# Fitting a minibinder to a DUF192 protein

The surface this binder covered on its target, a DUF192 domain-containing protein from Verrucomicrobiota, combined a short helix, strands bearing aromatic side chains, and loops offering acidic groups and exposed backbone. All structures and outcomes here were predicted by a model, and none was measured in an experiment.

Target sequence: MKRLSVLLLACVCTLLTACPKPPASPGASASADPTESGQPQPKLPTIKLWLGAHEMVTEIARTPIEHQVGMMWRTNMAEMEGMIFIFDEPGRRSFWMRNTLVPLDIAYIGPDGTLLEVHAAQPRNETPLPSESDRVQFVLETRQGWFQRNNVKPGMLIRTEKGSLPETFFRRR

Starting 69-residue minibinder: DDDDDDEKEEKILKRILLRMLDFYEKINGSSDIEFAIKKIKEAIKTGNLAVLEKIYKKLVNKGIYIVGN

In silico complex, binder last:
Amino acid sequence: MKRLSVLLLACVCTLLTACPKPPASPGASASADPTESGQPQPKLPTIKLWLGAHEMVTEIARTPIEHQVGMMWRTNMAEMEGMIFIFDEPGRRSFWMRNTLVPLDIAYIGPDGTLLEVHAAQPRNETPLPSESDRVQFVLETRQGWFQRNNVKPGMLIRTEKGSLPETFFRRR
Amino acid sequence: DDDDDDEKEEKILKRILLRMLDFYEKINGSSDIEFAIKKIKEAIKTGNLAVLEKIYKKLVNKGIYIVGN
């Protein structure tokens, strides 16, 4: 009893304190902000992306909560793993590395699946990384340096095992 | 049961929006940021998940709402 109360107070007062204690007891923190929980979101459904000659197993983030948590609190990411963020409309995007422990590349992608920009992003850096384009409809996160190492450059078309990005994510079912 | 799930999602999205409001109030200065502050405050008052999501998406598309990672 006192240990649980102390852990809750300690979590509130420490660098992990945006959320109560490392892993919170069920029910005690059910309404806590998931971006500040100290815990990554569960693995999202995946799809295979095709980028140049490479295949990437990519988690799909669709909802506002999935977008906001993203890769937060993840302690590892394999070389051929990624997370793609799906937006309903083209627009300007602003991403950051708050609560993000793995160095990332953040790739801004146009509505047809064309790679537009790649930004190297450092762990825990809360300085926003805005897109230069206002027509970003997808964002792909990979291990930092992935695009350079694999010779995938702006102008190249990104597809999935199910077709183009718009066919995959916006085609009527 | 469904009401409890919607209320839980609503509380989480409100908390995410409140965090972003706190961030924007500290960096202050542009008309876009002032617009975002106003819209977040309006959305939080509604208590309606659909309205909260709509306002969130509008701000995200303007590129002034930071999408987490």

The binder's first helix ran from target D33 and P34 past Q68 to W96. Its third helix met target P64, F87 and D88, and its tail made backbone hydrogen bonds with target R92, S94 and M71. All mutations below were in the binder.

## Trial 1: I12L + N61T

With I12L + N61T, the binder was predicted to bind about as tightly as the starting design, which was kept. Leucine 12 still touched target P34 but lost target I65. Threonine 61 preserved the backbone hydrogen bond to target R92 while dropping the bond to R93. New contacts elsewhere, with target E36 and W96, may have compensated.

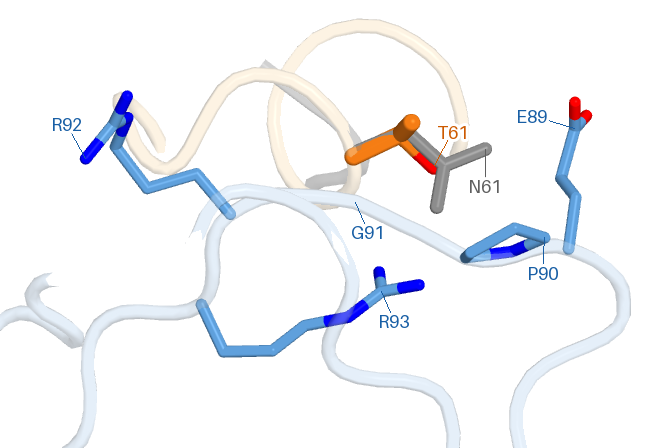
N61T, with the old side chain gray, the new one orange, and target residues including R92 and R93 blue. The close-ups each come from a single predicted structure, whose polar contacts are dashed; the description keeps to bonds found in a majority of the models.

## Trial 2: V60I + I66V + V67I

Once V60I + I66V + V67I was present, the binder's modelled hold loosened, and the variant was dropped. Binder position 60 still met target F87, position 66 lost target S94, and position 67 gained backbone hydrogen bonding to target W96. These modest changes did not clearly explain the decline.

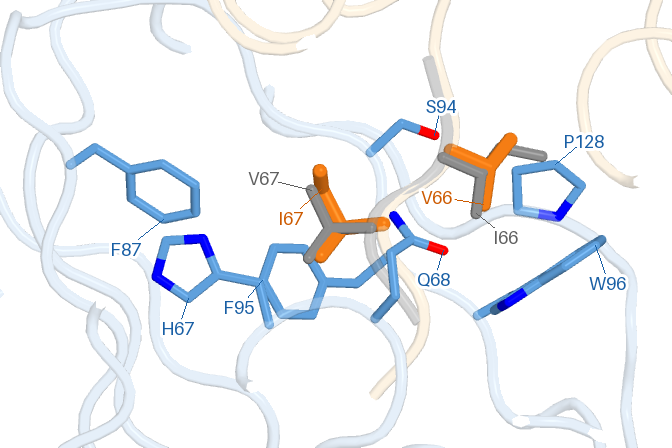
V67I and I66V among target H67, F87, S94, F95 and W96.

## Trial 3: R19L + F23I + I66K

Variant R19L + F23I + I66K showed a large loss in predicted affinity and was discarded. It could not be placed reliably on the target. Binder R19 had formed a salt bridge with target D33 and hydrogen bonds with target T35 and Q68, which leucine's side chain cannot make. Binder F23 and I66 had both leaned on target W96, a greasy spot probably ill suited to lysine.

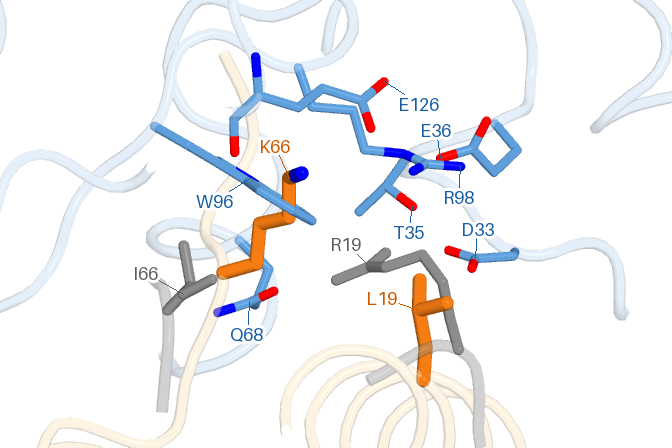
I66K and R19L laid onto the earlier pose, near target D33, Q68 and W96.

## Trial 4: M20I

In silico, the M20I variant's affinity declined relative to the best design so far, so methionine stayed. It had rested against target W96, whereas isoleucine only grazed target Q68, and binder R19 lost its hydrogen bond to target T35. The longer, flexible methionine probably reached the tryptophan more easily.

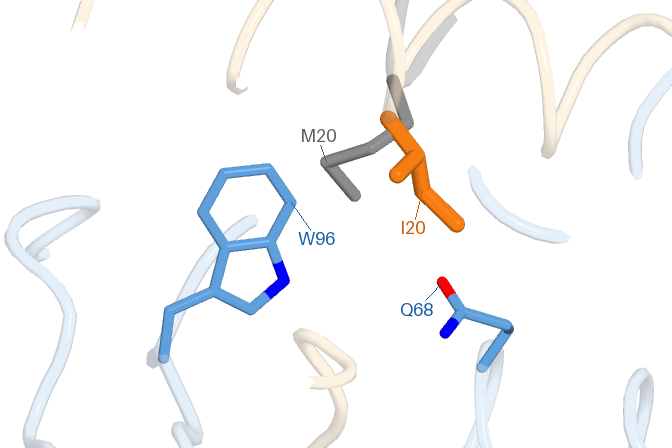
M20I beside target Q68 and W96.

## Trial 5: N69R

With N69R, the binder was predicted to bind less tightly, and the mutation was rejected. The terminal asparagine had bonded backbone to backbone with target M71. The variant's placement was uncertain, but a long, charged side chain may have been hard to accommodate there.

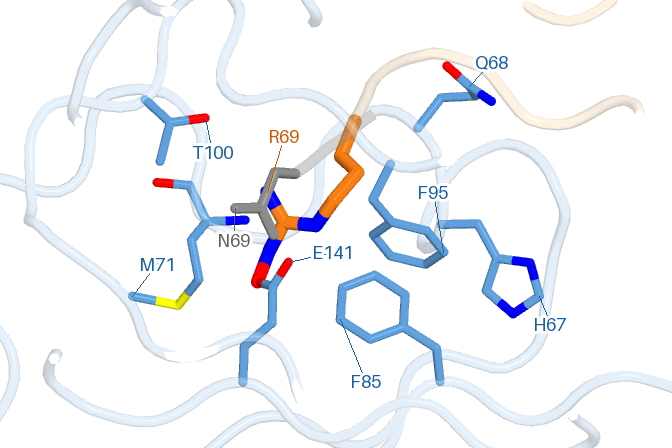
N69R near target M71, F95, T100 and E141.

## Trial 6: N61W

When N61W was present, the computed hold loosened sharply, so asparagine remained. It had hydrogen-bonded to target R92 and R93. No dependable binding arrangement emerged with tryptophan, whose bulk may have prevented a close approach to that loop.

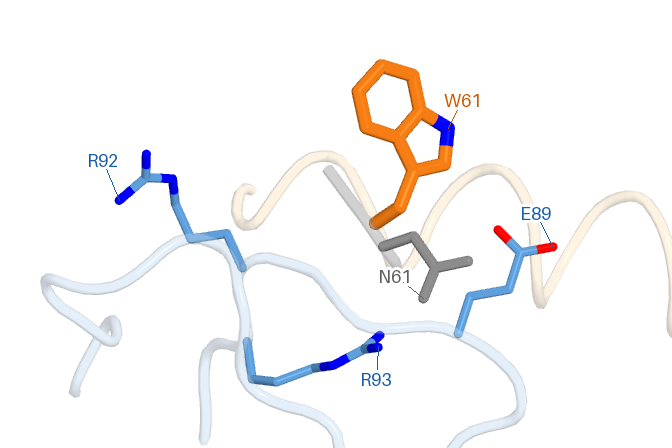
N61W beside target E89, R92 and R93.

## Trial 7: Y56F + N61Q

Variant Y56F + N61Q suffered a large loss in modelled affinity and was set aside. Its position on the target was unresolved. Binder Y56 had touched target P64 and hydrogen-bonded to target Q68, and phenylalanine lacks its hydroxyl. Glutamine lengthened the side chain that had sat by target R92 and R93. Either mutation could have been responsible.

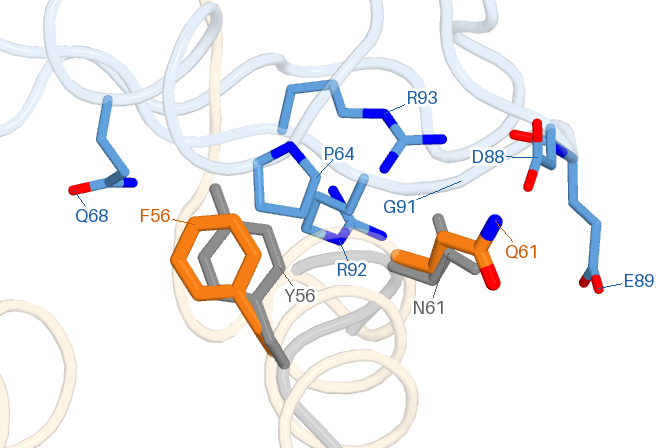
N61Q and Y56F laid onto the earlier pose, near target P64, Q68, R92 and R93.

## Trial 8: I16M + R19Q + N69F

In silico, the affinity of I16M + R19Q + N69F fell far below that of the starting design, which stayed in place. The variant had no trustworthy pose. Methionine replaced an isoleucine lying against target Q68, glutamine removed the charge paired with target D33, and phenylalanine added bulk where the tail had met target M71. Their effects could not be separated.

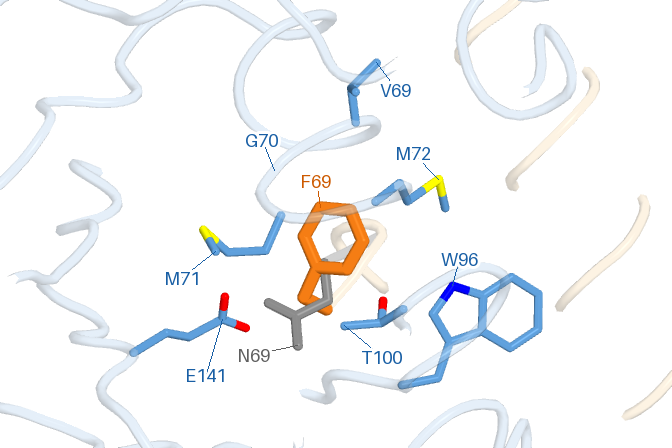
N69F near target M71, W96 and T100.

## Trial 9: D4E + R15A + N69A

With D4E + R15A + N69A, the binder was predicted to bind more tightly and became the best design so far. Alanine 69 kept the backbone bond to target M71, added one to W96, and nestled against target M97 and T100. Given the earlier arginine and phenylalanine results, a small residue seemed to suit this spot.

The credit could lie elsewhere, however. Alanine 15 touched target A32 as well as D33, and binder R19 gained a salt bridge to target E36. Position 4 made no lasting contact in either form.

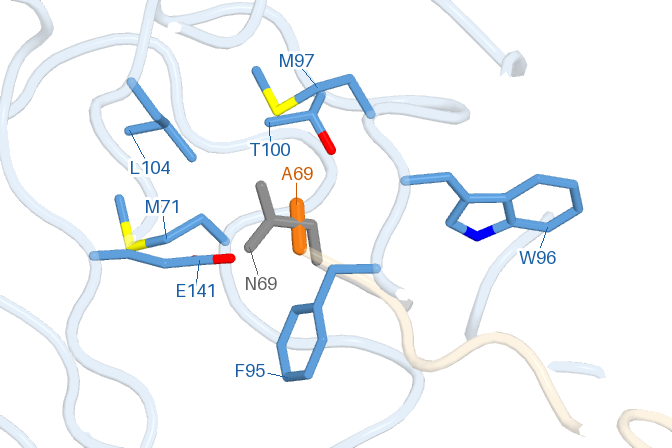
N69A among target M71, W96, M97 and T100.

## Trial 10: D5E + E53Q

With D5E + E53Q in place, the predicted hold stayed about the same, and neither mutation was kept. Binder position 5 had no stable contact before or after, and position 53 lost only a glancing touch on target P64.

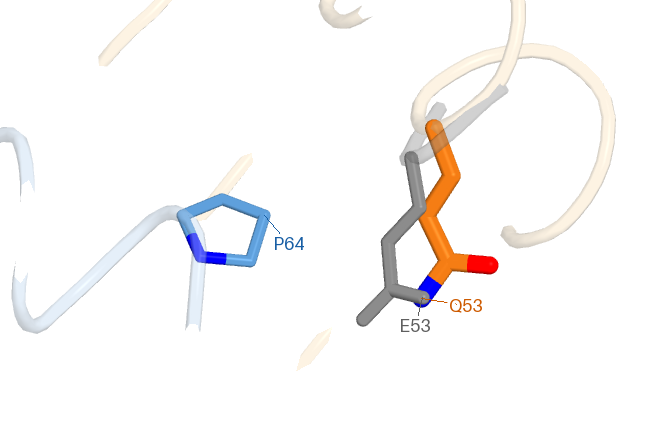
E53Q near target P64.

## Trial 11: Y24F + K57W

Variant Y24F + K57W showed a large gain in predicted affinity, and both mutations were carried forward. Binder K57 had formed a salt bridge with target D88, while tryptophan lay against target P64, H67 and F87. Covering those rings plausibly repaid more than a charge pair, which competes with water. Binder Y65 also gained contact with target Q68. Position 24 had no persistent target contact either way, though an effect through the binder's fold remained possible.

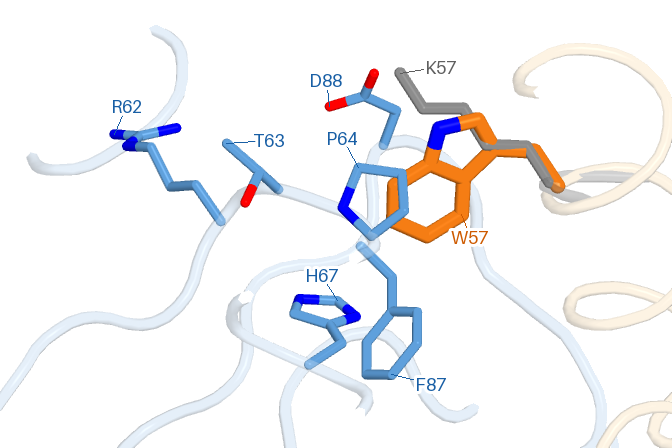
K57W with target P64, H67, F87 and D88.

## Trial 12: I16N + W57Y

In silico, the affinity of I16N + W57Y declined steeply, and the pair was dropped. The variant could not be positioned with confidence. Binder I16 had fitted against target P34, I65 and Q68, a largely nonpolar setting that probably disfavored asparagine. Tyrosine may also have covered target P64, H67 and F87 less fully than tryptophan.

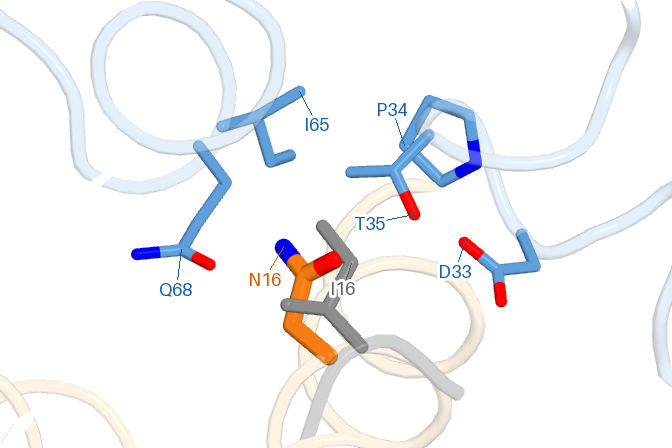
I16N near target P34, I65 and Q68.

## Trial 13: L13N

With L13N, the binder was predicted to bind far less tightly, so leucine stayed. It had only brushed target P64, and asparagine made no consistent contact. Binder G68 also lost its backbone bond to target H67. So large a decline from so marginal a position suggested that leucine supported the binder's own helical structure.

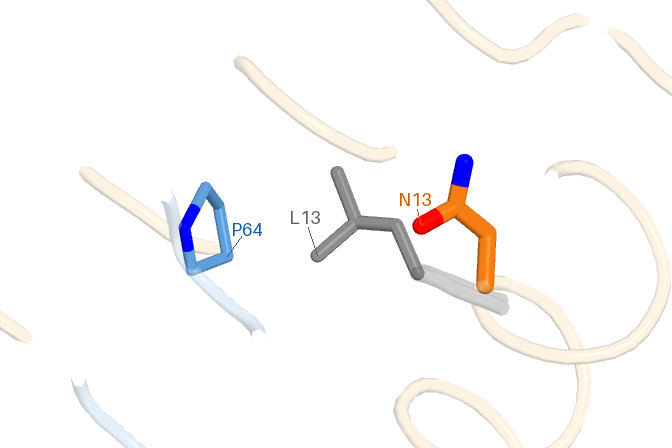
L13N beside target P64.

## Trial 14: K11E

Once K11E was present, the modelled hold tightened, giving a new best design so far. Lysine had made no regular contact, whereas glutamate touched target A32. Binder W57 and N61 both gained contacts with target D88. No new salt bridge appeared, so the benefit may have been indirect, perhaps a subtle reseating of the helices.

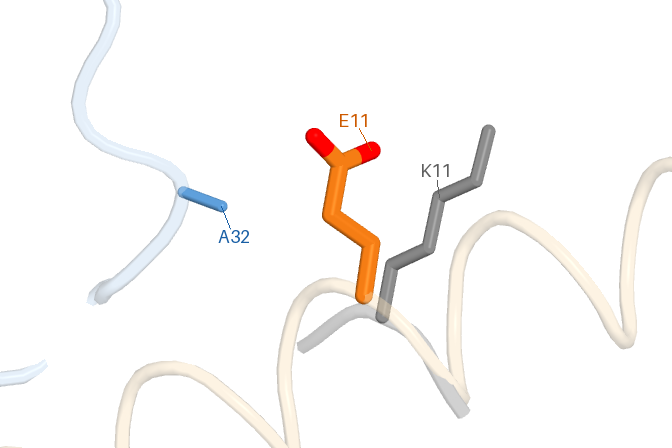
K11E beside target A32.

## Trial 15: F23N + Y65F

Variant F23N + Y65F lost predicted affinity and was not kept. The binder shifted on the target, with its residue 65 moving from target Q68 to target L8. Asparagine 23 still touched target W96, but binder M20 no longer did. New contacts, including a salt bridge from binder E10 to target K21, apparently did not make up for the disruption.

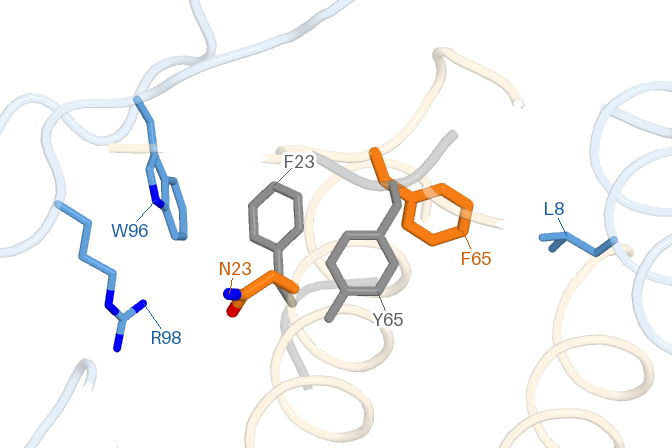
Y65F and F23N near target L8, W96 and R98, with the old binder laid onto the new pose.

## Trial 16: E9I + L13N + S31A

In silico, the affinity of E9I + L13N + S31A dropped far below that of the best design so far, and the variant was rejected. Binder position 9 lost target I65, position 13 lost target P64, and position 31 remained off the interface. Binder I12 and I16 also shed contacts. Given its effect alone, L13N may have been enough to cause this.

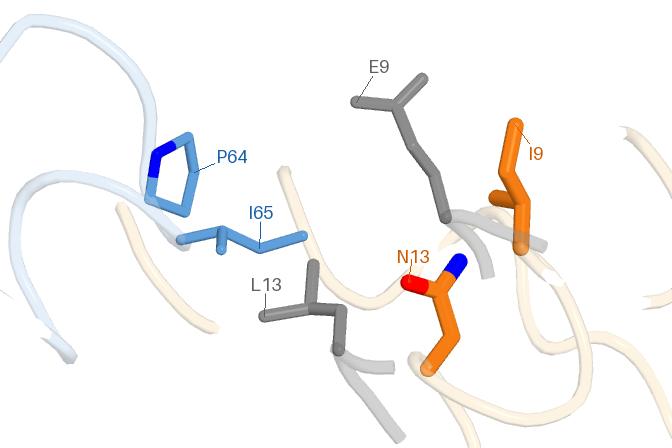
L13N and E9I near target P64 and I65.

## Trial 17: D5E + L13N + V67T

With D5E + L13N + V67T, the binder was predicted to bind much less tightly, and the variant was discarded. Binder position 5 stayed out of contact, while position 13 again lost target P64. Threonine 67, more polar than valine, lost target F85 and the backbone bond to target W96. Its own cost could not be separated from that of L13N.

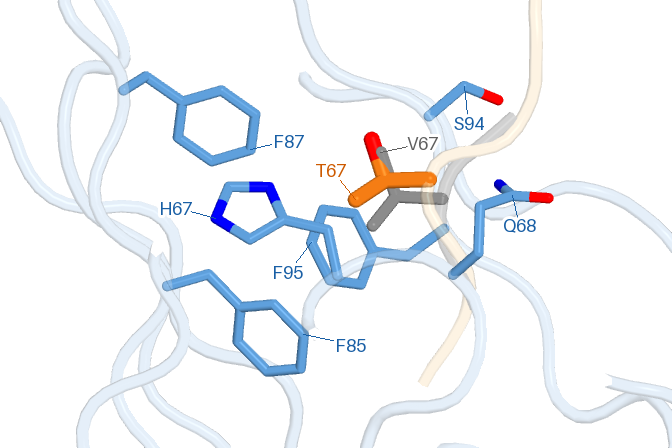
V67T among target H67, F85, F87, S94 and F95.

## What this target wants

The best design overall came from trial 14 and carried D4E + K11E + R15A + Y24F + K57W + N69A. Its predicted binding was far better than the starting design's, and its interface was modelled with confidence.

Final sequence: DDDEDDEKEEEILKAILLRMLDFFEKINGSSDIEFAIKKIKEAIKTGNLAVLEKIYWKLVNKGIYIVGA

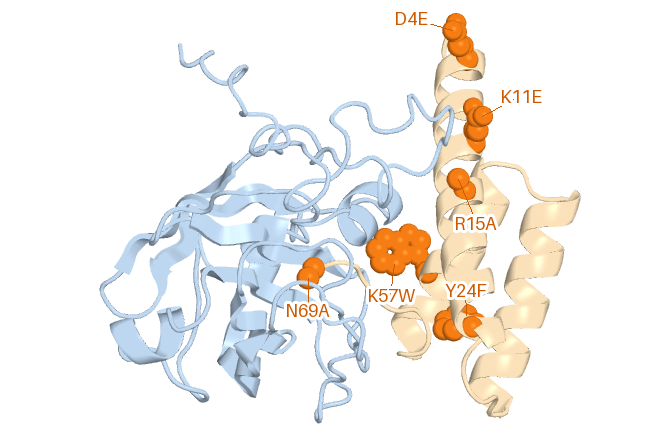
The final complex, with the target pale blue, the binder pale orange, and side chains that differ from the start as orange spheres.

On the binder's first helix, the predictions favored leucine at 13 and methionine at 20, each tested alone. Combined mutations also supported a nonpolar I16 against target P34 and I65, a positive R19 opposite target D33, and an aromatic F23 on target W96.

On the third helix, they favored a broad aromatic at 57 over target P64, H67 and F87, although that tryptophan was never tested alone. Beside it, binder Y56 offered a ring and a hydrogen bond, and position 61 seemed to suit a short polar residue. The tail did best with nonpolar I66 and V67 against the target's aromatic residues and a small residue at 69, its backbone bonded to target M71 and W96.

The predictions argued against asparagine at binder position 13, isoleucine at 20, and bulky side chains at 61 or 69.